# Tuning a minibinder against tegument antigen

The target is tegument antigen from Digenea: MEANLHGIELMIDVFMRLDKANPDGVNKEELIRECEAQKLDAEQVTKWLERFGMKTIRMDEFCSQFGFNLKEMILEEVERANARSGEAPKLSEDIELISTTMSMTKQVEITEKFKTLVNESGEDEAKAGLIPKKMKEYLDETFEHGWQVVMVEGKYWMHFSHEPFTSLQFRYNDYICLVWRTPEN

The starting binder is: ESVVMTGEEYKALLDKQPNASFEPLDDKLRVIVDKETYEAFKSGKAFSKNPFYSQTEVPVDAPIDR

Co-folded model of the target and the binder:
């Protein structure tokens, strides 16, 4: 399952597409129209964008006003552009995707690392218990700091907040892996 | 270095957070985190207060009556 965007993450995705196409910045009225075409509520989008006084919004202004990390958003813009061009990798068949807003590139890298760690642990519960630590070390070293990793055996329902495009929940074998990022803290 | 919790123990941690909640749907549910992540839950640093951060809802093995 590709990323299932809604709410503010969908507006951010639209912004990134327009930013990629418009080197001088994103026209606010065009952003609203495109968000509406993607089935966002135009009144809600207008309300979110009231913080911008100019009719053109640059990526750095956008990130600053919403409290997003500019470097990560630029990297995300590139990754999502590659996915739209059909150059993104695909998840392995033994991964059951539960929920994500990550790019396909991140999904594949993270799920493949988790599989490697699970396979290396074999049937050893002590080694399996180290998987969350090793996953967090991998994420914090490969991407910016602030990642959280939770490994679950069983059934649950969870609600939580996270930095845009950093949520991934998937199953491999008997384990469910949940990752997200909260860099402010 | 790891912390293993029951579903009820993990629920108790998340119920203290303003932007997170958790319901175990399985009596034998196990939650495994590293020590650093456990401390982040206890100190309230695992979840953001930024109102523009994304909200995610994840059901696993819905529907509930399985």

All structures and outcomes here are computed predictions, plausible but untested by experiment.

## The paired strands

The first candidate carries p.Ala20Tyr and p.Glu57Thr. Binder loop residue Ala20 touches target Phe160, and strand residue Glu57 lies against target Trp157 and His159. The pair is expected to enhance affinity, and this candidate becomes the parent sequence. Tyr20 reaches target Phe160, Ser161 and Trp180, hydrogen-bonding to the Ser161 backbone, while Thr57 pairs with the target Met158 backbone. The ring may fill space that alanine leaves empty, though neither substitution is tested alone.

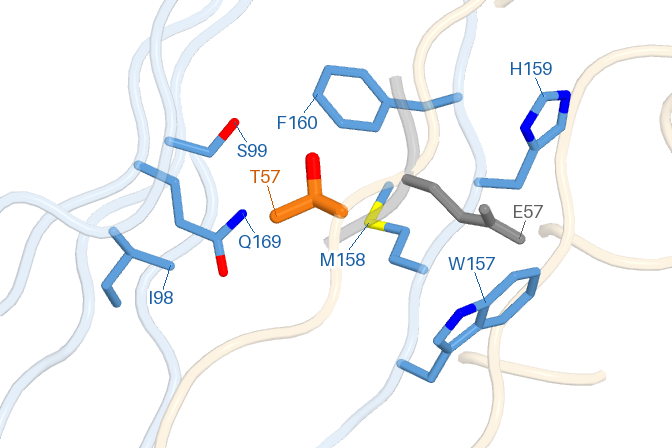
The p.Glu57Thr site, old side chain gray and new orange, with target Trp157, Met158, His159 and Gln169 in blue. Each close-up shows one of several predicted models, with close polar atoms joined by dashes; only those that persist from model to model count as bonds in the text.

Next come two strand substitutions, p.Ile32Val and p.Pro59Lys. Ile32 contacts target Pro132 and Met151, and Pro59 meets target Tyr156. This candidate outperforms the parent sequence in silico, so both are carried forward. Val32 keeps the same partners, Lys59 rests on target Trp157, and binder Thr57 now hydrogen-bonds to target His159. Removing proline, which lacks a backbone NH, may regularize the strand.

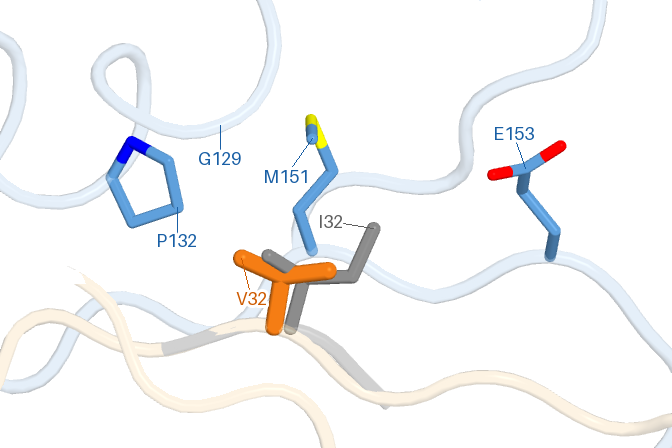
The p.Ile32Val site beside target Pro132 and Met151.

With p.Phe22Met and p.Ala46Asn, the binder changes a strand residue lying on target Tyr156 and Met158, and a loop residue whose backbone bonds to target Thr182. It is predicted to bind worse, and neither substitution is kept. Met22 retains only target Met158, while Asn46 bonds to target Gln148 instead. Lost aromatic packing is one likely cost.

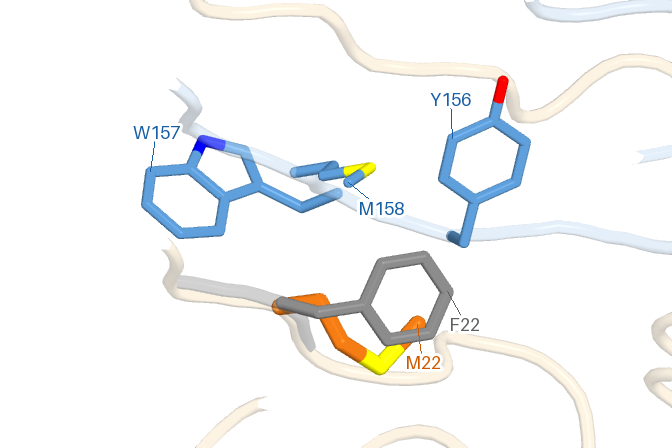
The p.Phe22Met site with target Tyr156 and Met158.

## The loops and flanking helix

Another candidate combines p.Arg30Asp and p.Asn50Gln. Strand residue Arg30 forms a salt bridge with target Glu153, and loop residue Asn50 bonds to the target Phe66 backbone. The result is far inferior by the score and is dropped. Asp30 keeps its backbone pairing but loses the bridge, and Gln50 shifts to target Phe68 and Glu163. Repulsion between acids and an overlong amide could both contribute.

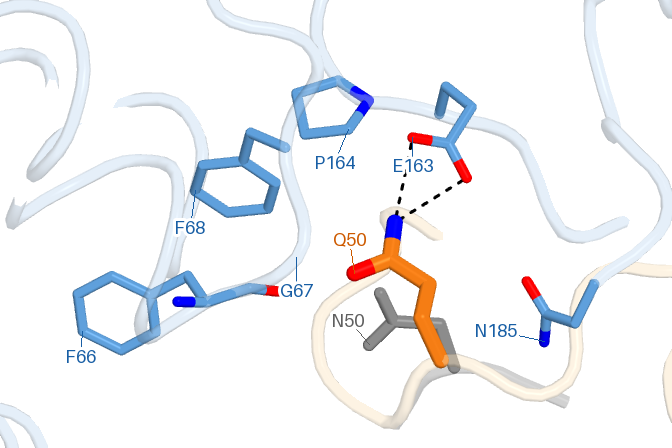
The p.Asn50Gln site near target Phe66, Phe68 and Glu163.

The substitutions p.Glu1Asp and p.Phe41Met alter the binder's free N-terminus and a helix residue against target Val150 and Trp180. Predicted affinity is about unchanged, and the parent sequence stays. Asp1 grazes target Leu130 and Lys133, while Met41 has no steady partner, suggesting that this ring is dispensable.

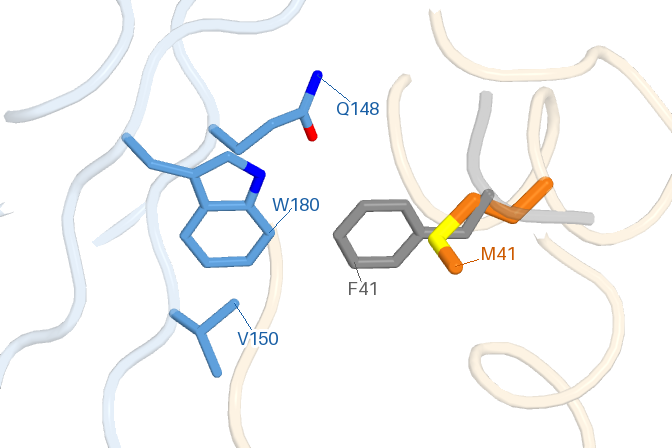
The p.Phe41Met site with target Val150 and Trp180.

In the binder's loops, p.Lys45Met replaces a residue that brushes target Glu184, and p.Arg66Glu one without a lasting contact. The candidate is about level by the score and is not adopted. Neither new side chain engages the target, which probably explains the indifference.

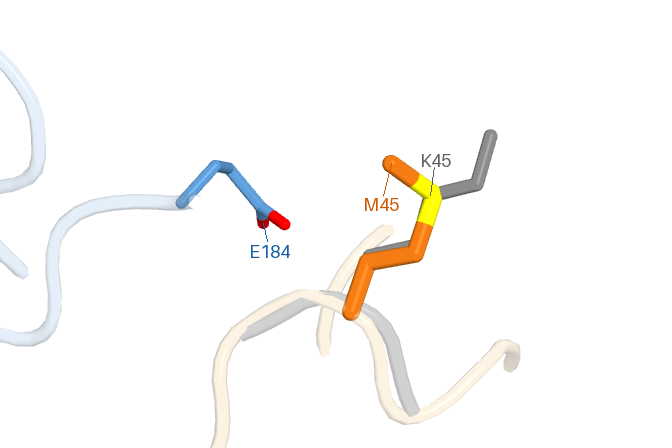
The p.Lys45Met site near target Glu184.

Two binder acids are neutralized by p.Asp34Asn and p.Asp61Ala. Asp34, on a strand, sits against target Lys133, while loop residue Asp61 skims target Lys155. This is expected to reduce affinity, so both aspartates stay. The new residues keep those same contacts, which leaves the result unexplained, although weaker attraction to the lysines is possible.

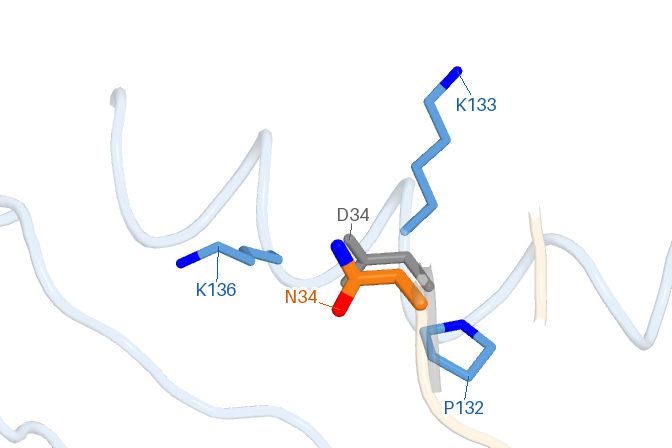
The p.Asp34Asn site with target Lys133 and Lys136.

## The hydrophobic patches and their margins

The next pair is p.Leu29Asn and p.Asn50Val. Binder loop residue Leu29 nestles against target Val152, Gly154, Lys155 and Tyr156, and Asn50 bonds to target Phe66. Predicted to bind much worse, the candidate is discarded. Asn29 trades packing for hydrogen bonds to the target backbone, and Val50 moves to target Glu163 and Pro183. The new bonds probably cannot repay the lost nonpolar contact and the missing amide at position 50.

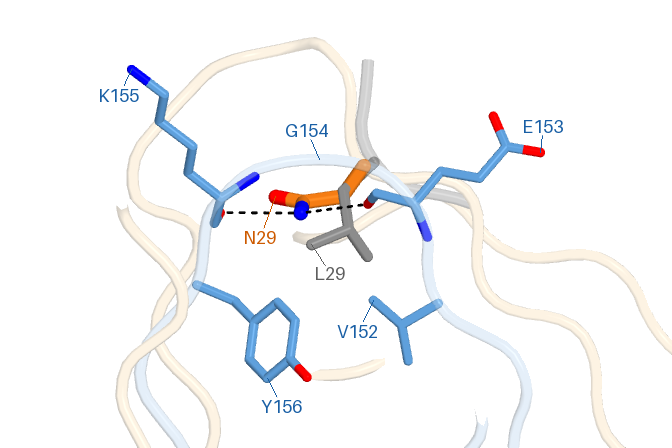
The p.Leu29Asn site along target Val152 to Tyr156.

Now consider p.Ser21Pro and p.Phe52Thr. Strand residue Ser21 pairs with target His159, while loop residue Phe52 sits among target Ile8, Trp48, Arg51, Phe66 and Phe68. The candidate underperforms in silico and is set aside. Pro21 preserves the pairing, but Thr52 only grazes target Ile8, and binder Asn50 loses its bond. Threonine seems too small for this aromatic pocket.

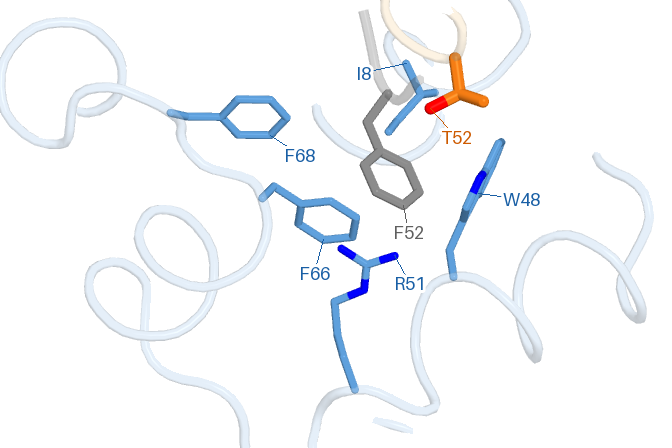
The p.Phe52Thr site among target Ile8, Trp48, Phe66 and Phe68.

Both p.Phe22Pro and p.Leu29Phe replace binder residues that lean on target Tyr156. Together they are expected to reduce affinity and are not kept. Pro22 touches only target Met158, Phe29 loses target Gly154 and Lys155, and the salt bridge from binder Arg30 disappears. Position 22 again lacks its ring, and a bulkier residue 29 may fit the target's turn poorly.

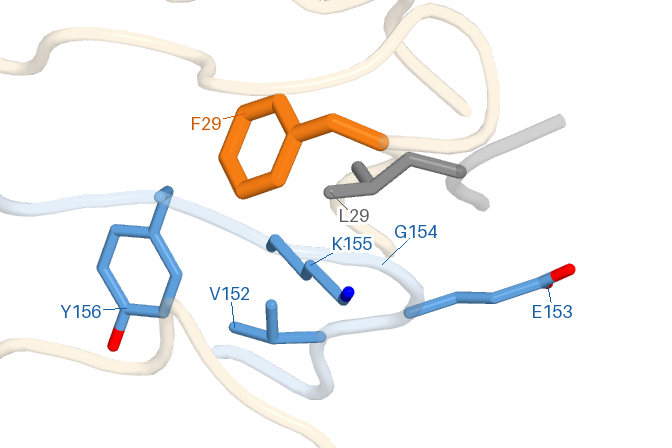
The p.Leu29Phe site with target Val152 and Tyr156.

The pair p.Pro24Leu and p.Ile64Thr alters light contacts: strand residue Pro24 brushes target Lys155 and Tyr156, and tail residue Ile64 brushes target Arg171 and Asp174. The candidate underperforms severely in silico and is rejected. Leu24 skims target Lys155, and Thr64 has no steady partner. These small changes do not explain so large a drop, though proline may help hold the binder's shape.

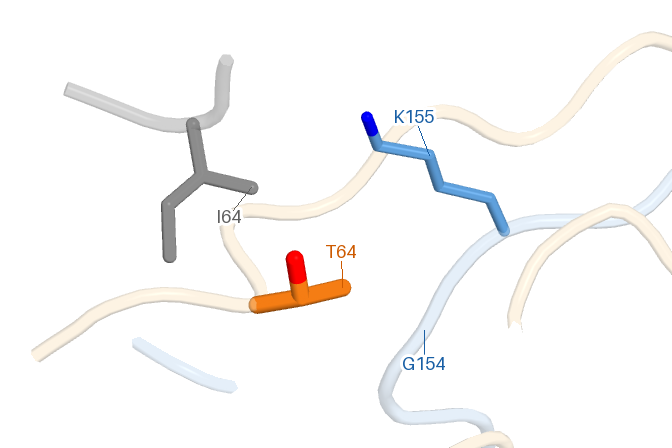
The p.Ile64Thr substitution, with the old binder overlaid on the new pose and target Gly154 and Lys155 drawn.

With p.Leu29Tyr and p.Phe41Glu, the changes fall on the leucine at the target's turn and the ring on target Val150 and Trp180. Predicted binding is far worse, and the parent sequence stands. Tyr29 bonds to the target Lys155 backbone but loses target Tyr156, while Glu41 hardly reaches the target. Since methionine is tolerated at 41, any cost there probably comes from placing charge beside a nonpolar surface.

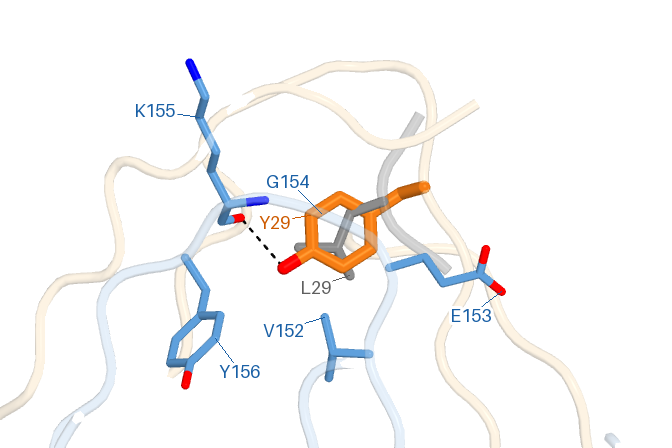
The p.Leu29Tyr site with target Val152, Lys155 and Tyr156.

In the binder's tail, p.Ile64Glu and p.Arg66Tyr replace one residue that grazes target Arg171 and Asp174 and another with no partner. The candidate performs about equally in silico and is not retained. Neither new residue makes a steady contact. This tolerance at 64 points to p.Pro24Leu as the likelier cause of the earlier drop.

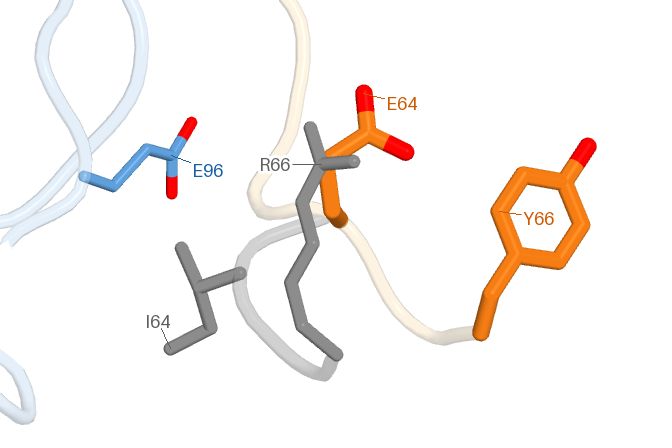
The p.Ile64Glu and p.Arg66Tyr substitutions, with the old binder overlaid on the new pose and target Glu96 drawn.

## The sheet face and its surroundings

The following candidate joins p.Tyr20Met to p.Thr37Leu. Tyr20 lies on target Phe160 and Ser161, and helix residue Thr37 lightly touches target Lys136, Gln148 and Val149. It is inferior by the score and is dropped. Met20 contacts target Phe160 and Trp180 but not Ser161, Leu37 meets target Gln148, and binder Phe41 loses its packing. Either the missing ring or a disturbed helix could be responsible.

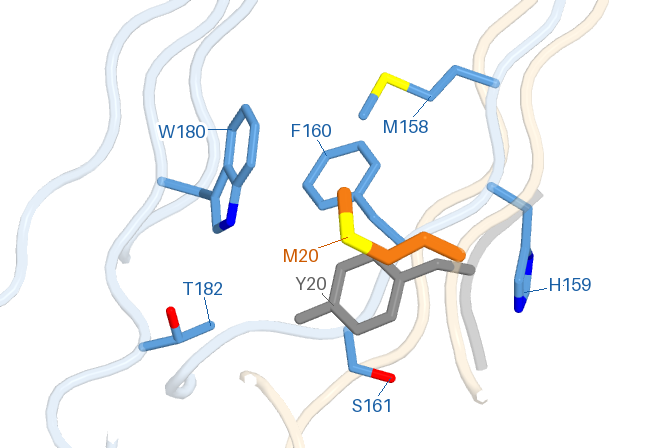
The p.Tyr20Met site with target Phe160, Ser161 and Trp180.

Larger side chains arrive with p.Asn19Trp and p.Asp34Met. Loop residue Asn19 skims target His159 to Ser161, and Asp34 touches target Lys133. Little change in affinity is expected, so the parent sequence remains. Trp19 rests on target Ser161, and Met34 spans target Lys133 and Lys136. A negative charge at 34 therefore appears unnecessary.

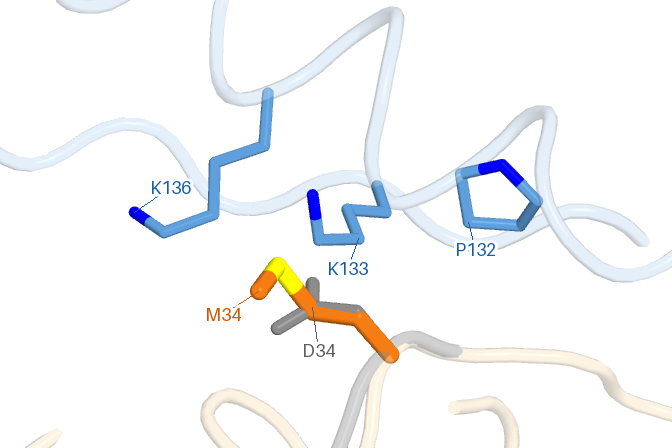
The p.Asp34Met site beside target Lys133 and Lys136.

The loop substitutions p.Leu25Val and p.Phe52Glu affect a leucine on target Lys155 and Tyr156, and the ring in the target's aromatic pocket. The candidate is predicted to bind worse and is not kept. Val25 preserves its contacts, whereas Glu52 scarcely reaches target Ile8. As with threonine, the vacated pocket is the likely cause.

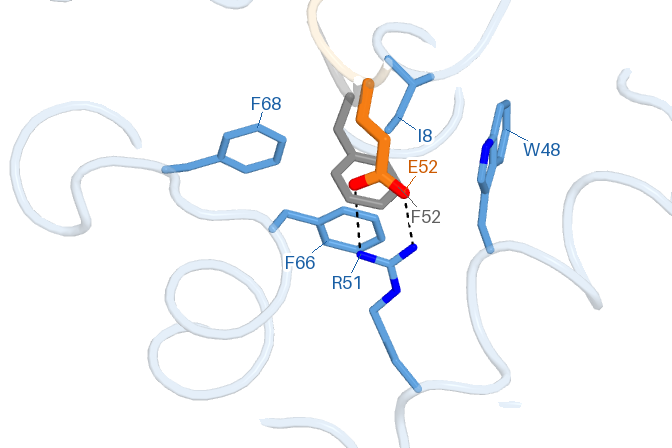
The p.Phe52Glu site among target Ile8, Trp48, Arg51 and Phe66.

In p.Tyr20Phe with p.Ser21Lys, the old tyrosine bonds to the target Ser161 backbone, and the serine contacts target Trp157 and His159. The candidate roughly ties by the score and is not adopted. Phe20 lies on target Phe160, Ser161 and Trp180 without that bond, and Lys21 keeps serine's partners. The ring seems to matter more than its hydroxyl.

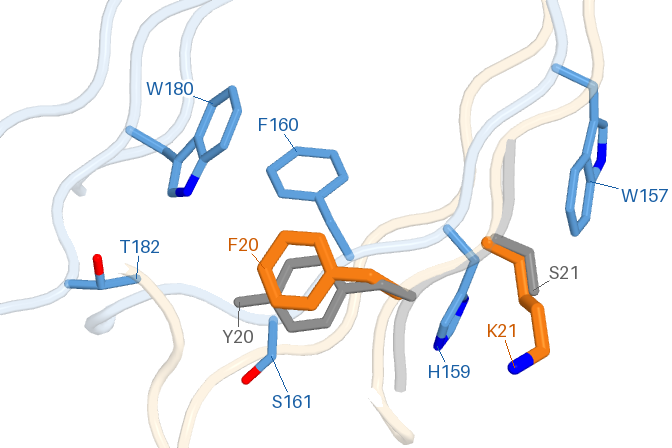
The p.Tyr20Phe and p.Ser21Lys sites with target Trp157, Phe160, Ser161 and Trp180.

## The whole interface

The best design by prediction carries p.Ala20Tyr, p.Ile32Val, p.Glu57Thr and p.Pro59Lys: ESVVMTGEEYKALLDKQPNYSFEPLDDKLRVVVDKETYEAFKSGKAFSKNPFYSQTTVKVDAPIDR

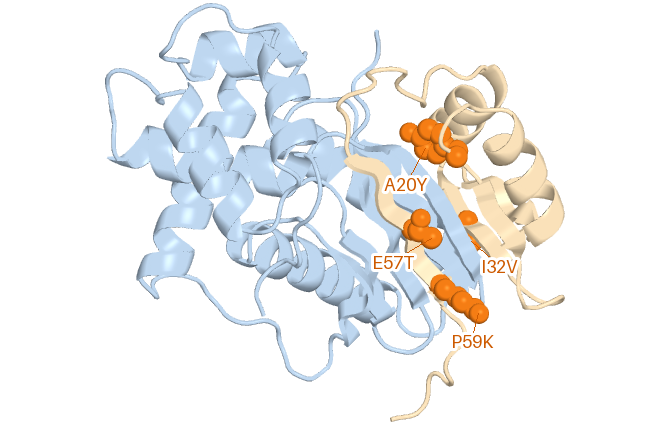
The final complex, target pale blue and binder pale orange, with side chains that differ from the start as orange spheres.

The predictions favor a binder whose backbone, around positions 21–25, 30–32 and 54–60, pairs with the target from Met151 to His162, with threonine at 57 and lysine rather than proline at 59. They favor aromatic rings at binder 20 against target Phe160, at 22 against target Tyr156 and Met158, and at 52 in the pocket around target Trp48 and Phe66. They also favor keeping binder Pro24, Leu29 at the target's turn, Arg30 opposite target Glu153, and Asn50 at the target Phe66 backbone.

The substitutions to avoid appear to be acids at binder 30 or 41, small or charged residues at 52, and polar or aromatic replacements for Leu29. The binder's termini seem to offer little gain. Because every candidate changes two residues, each of these preferences remains an inference.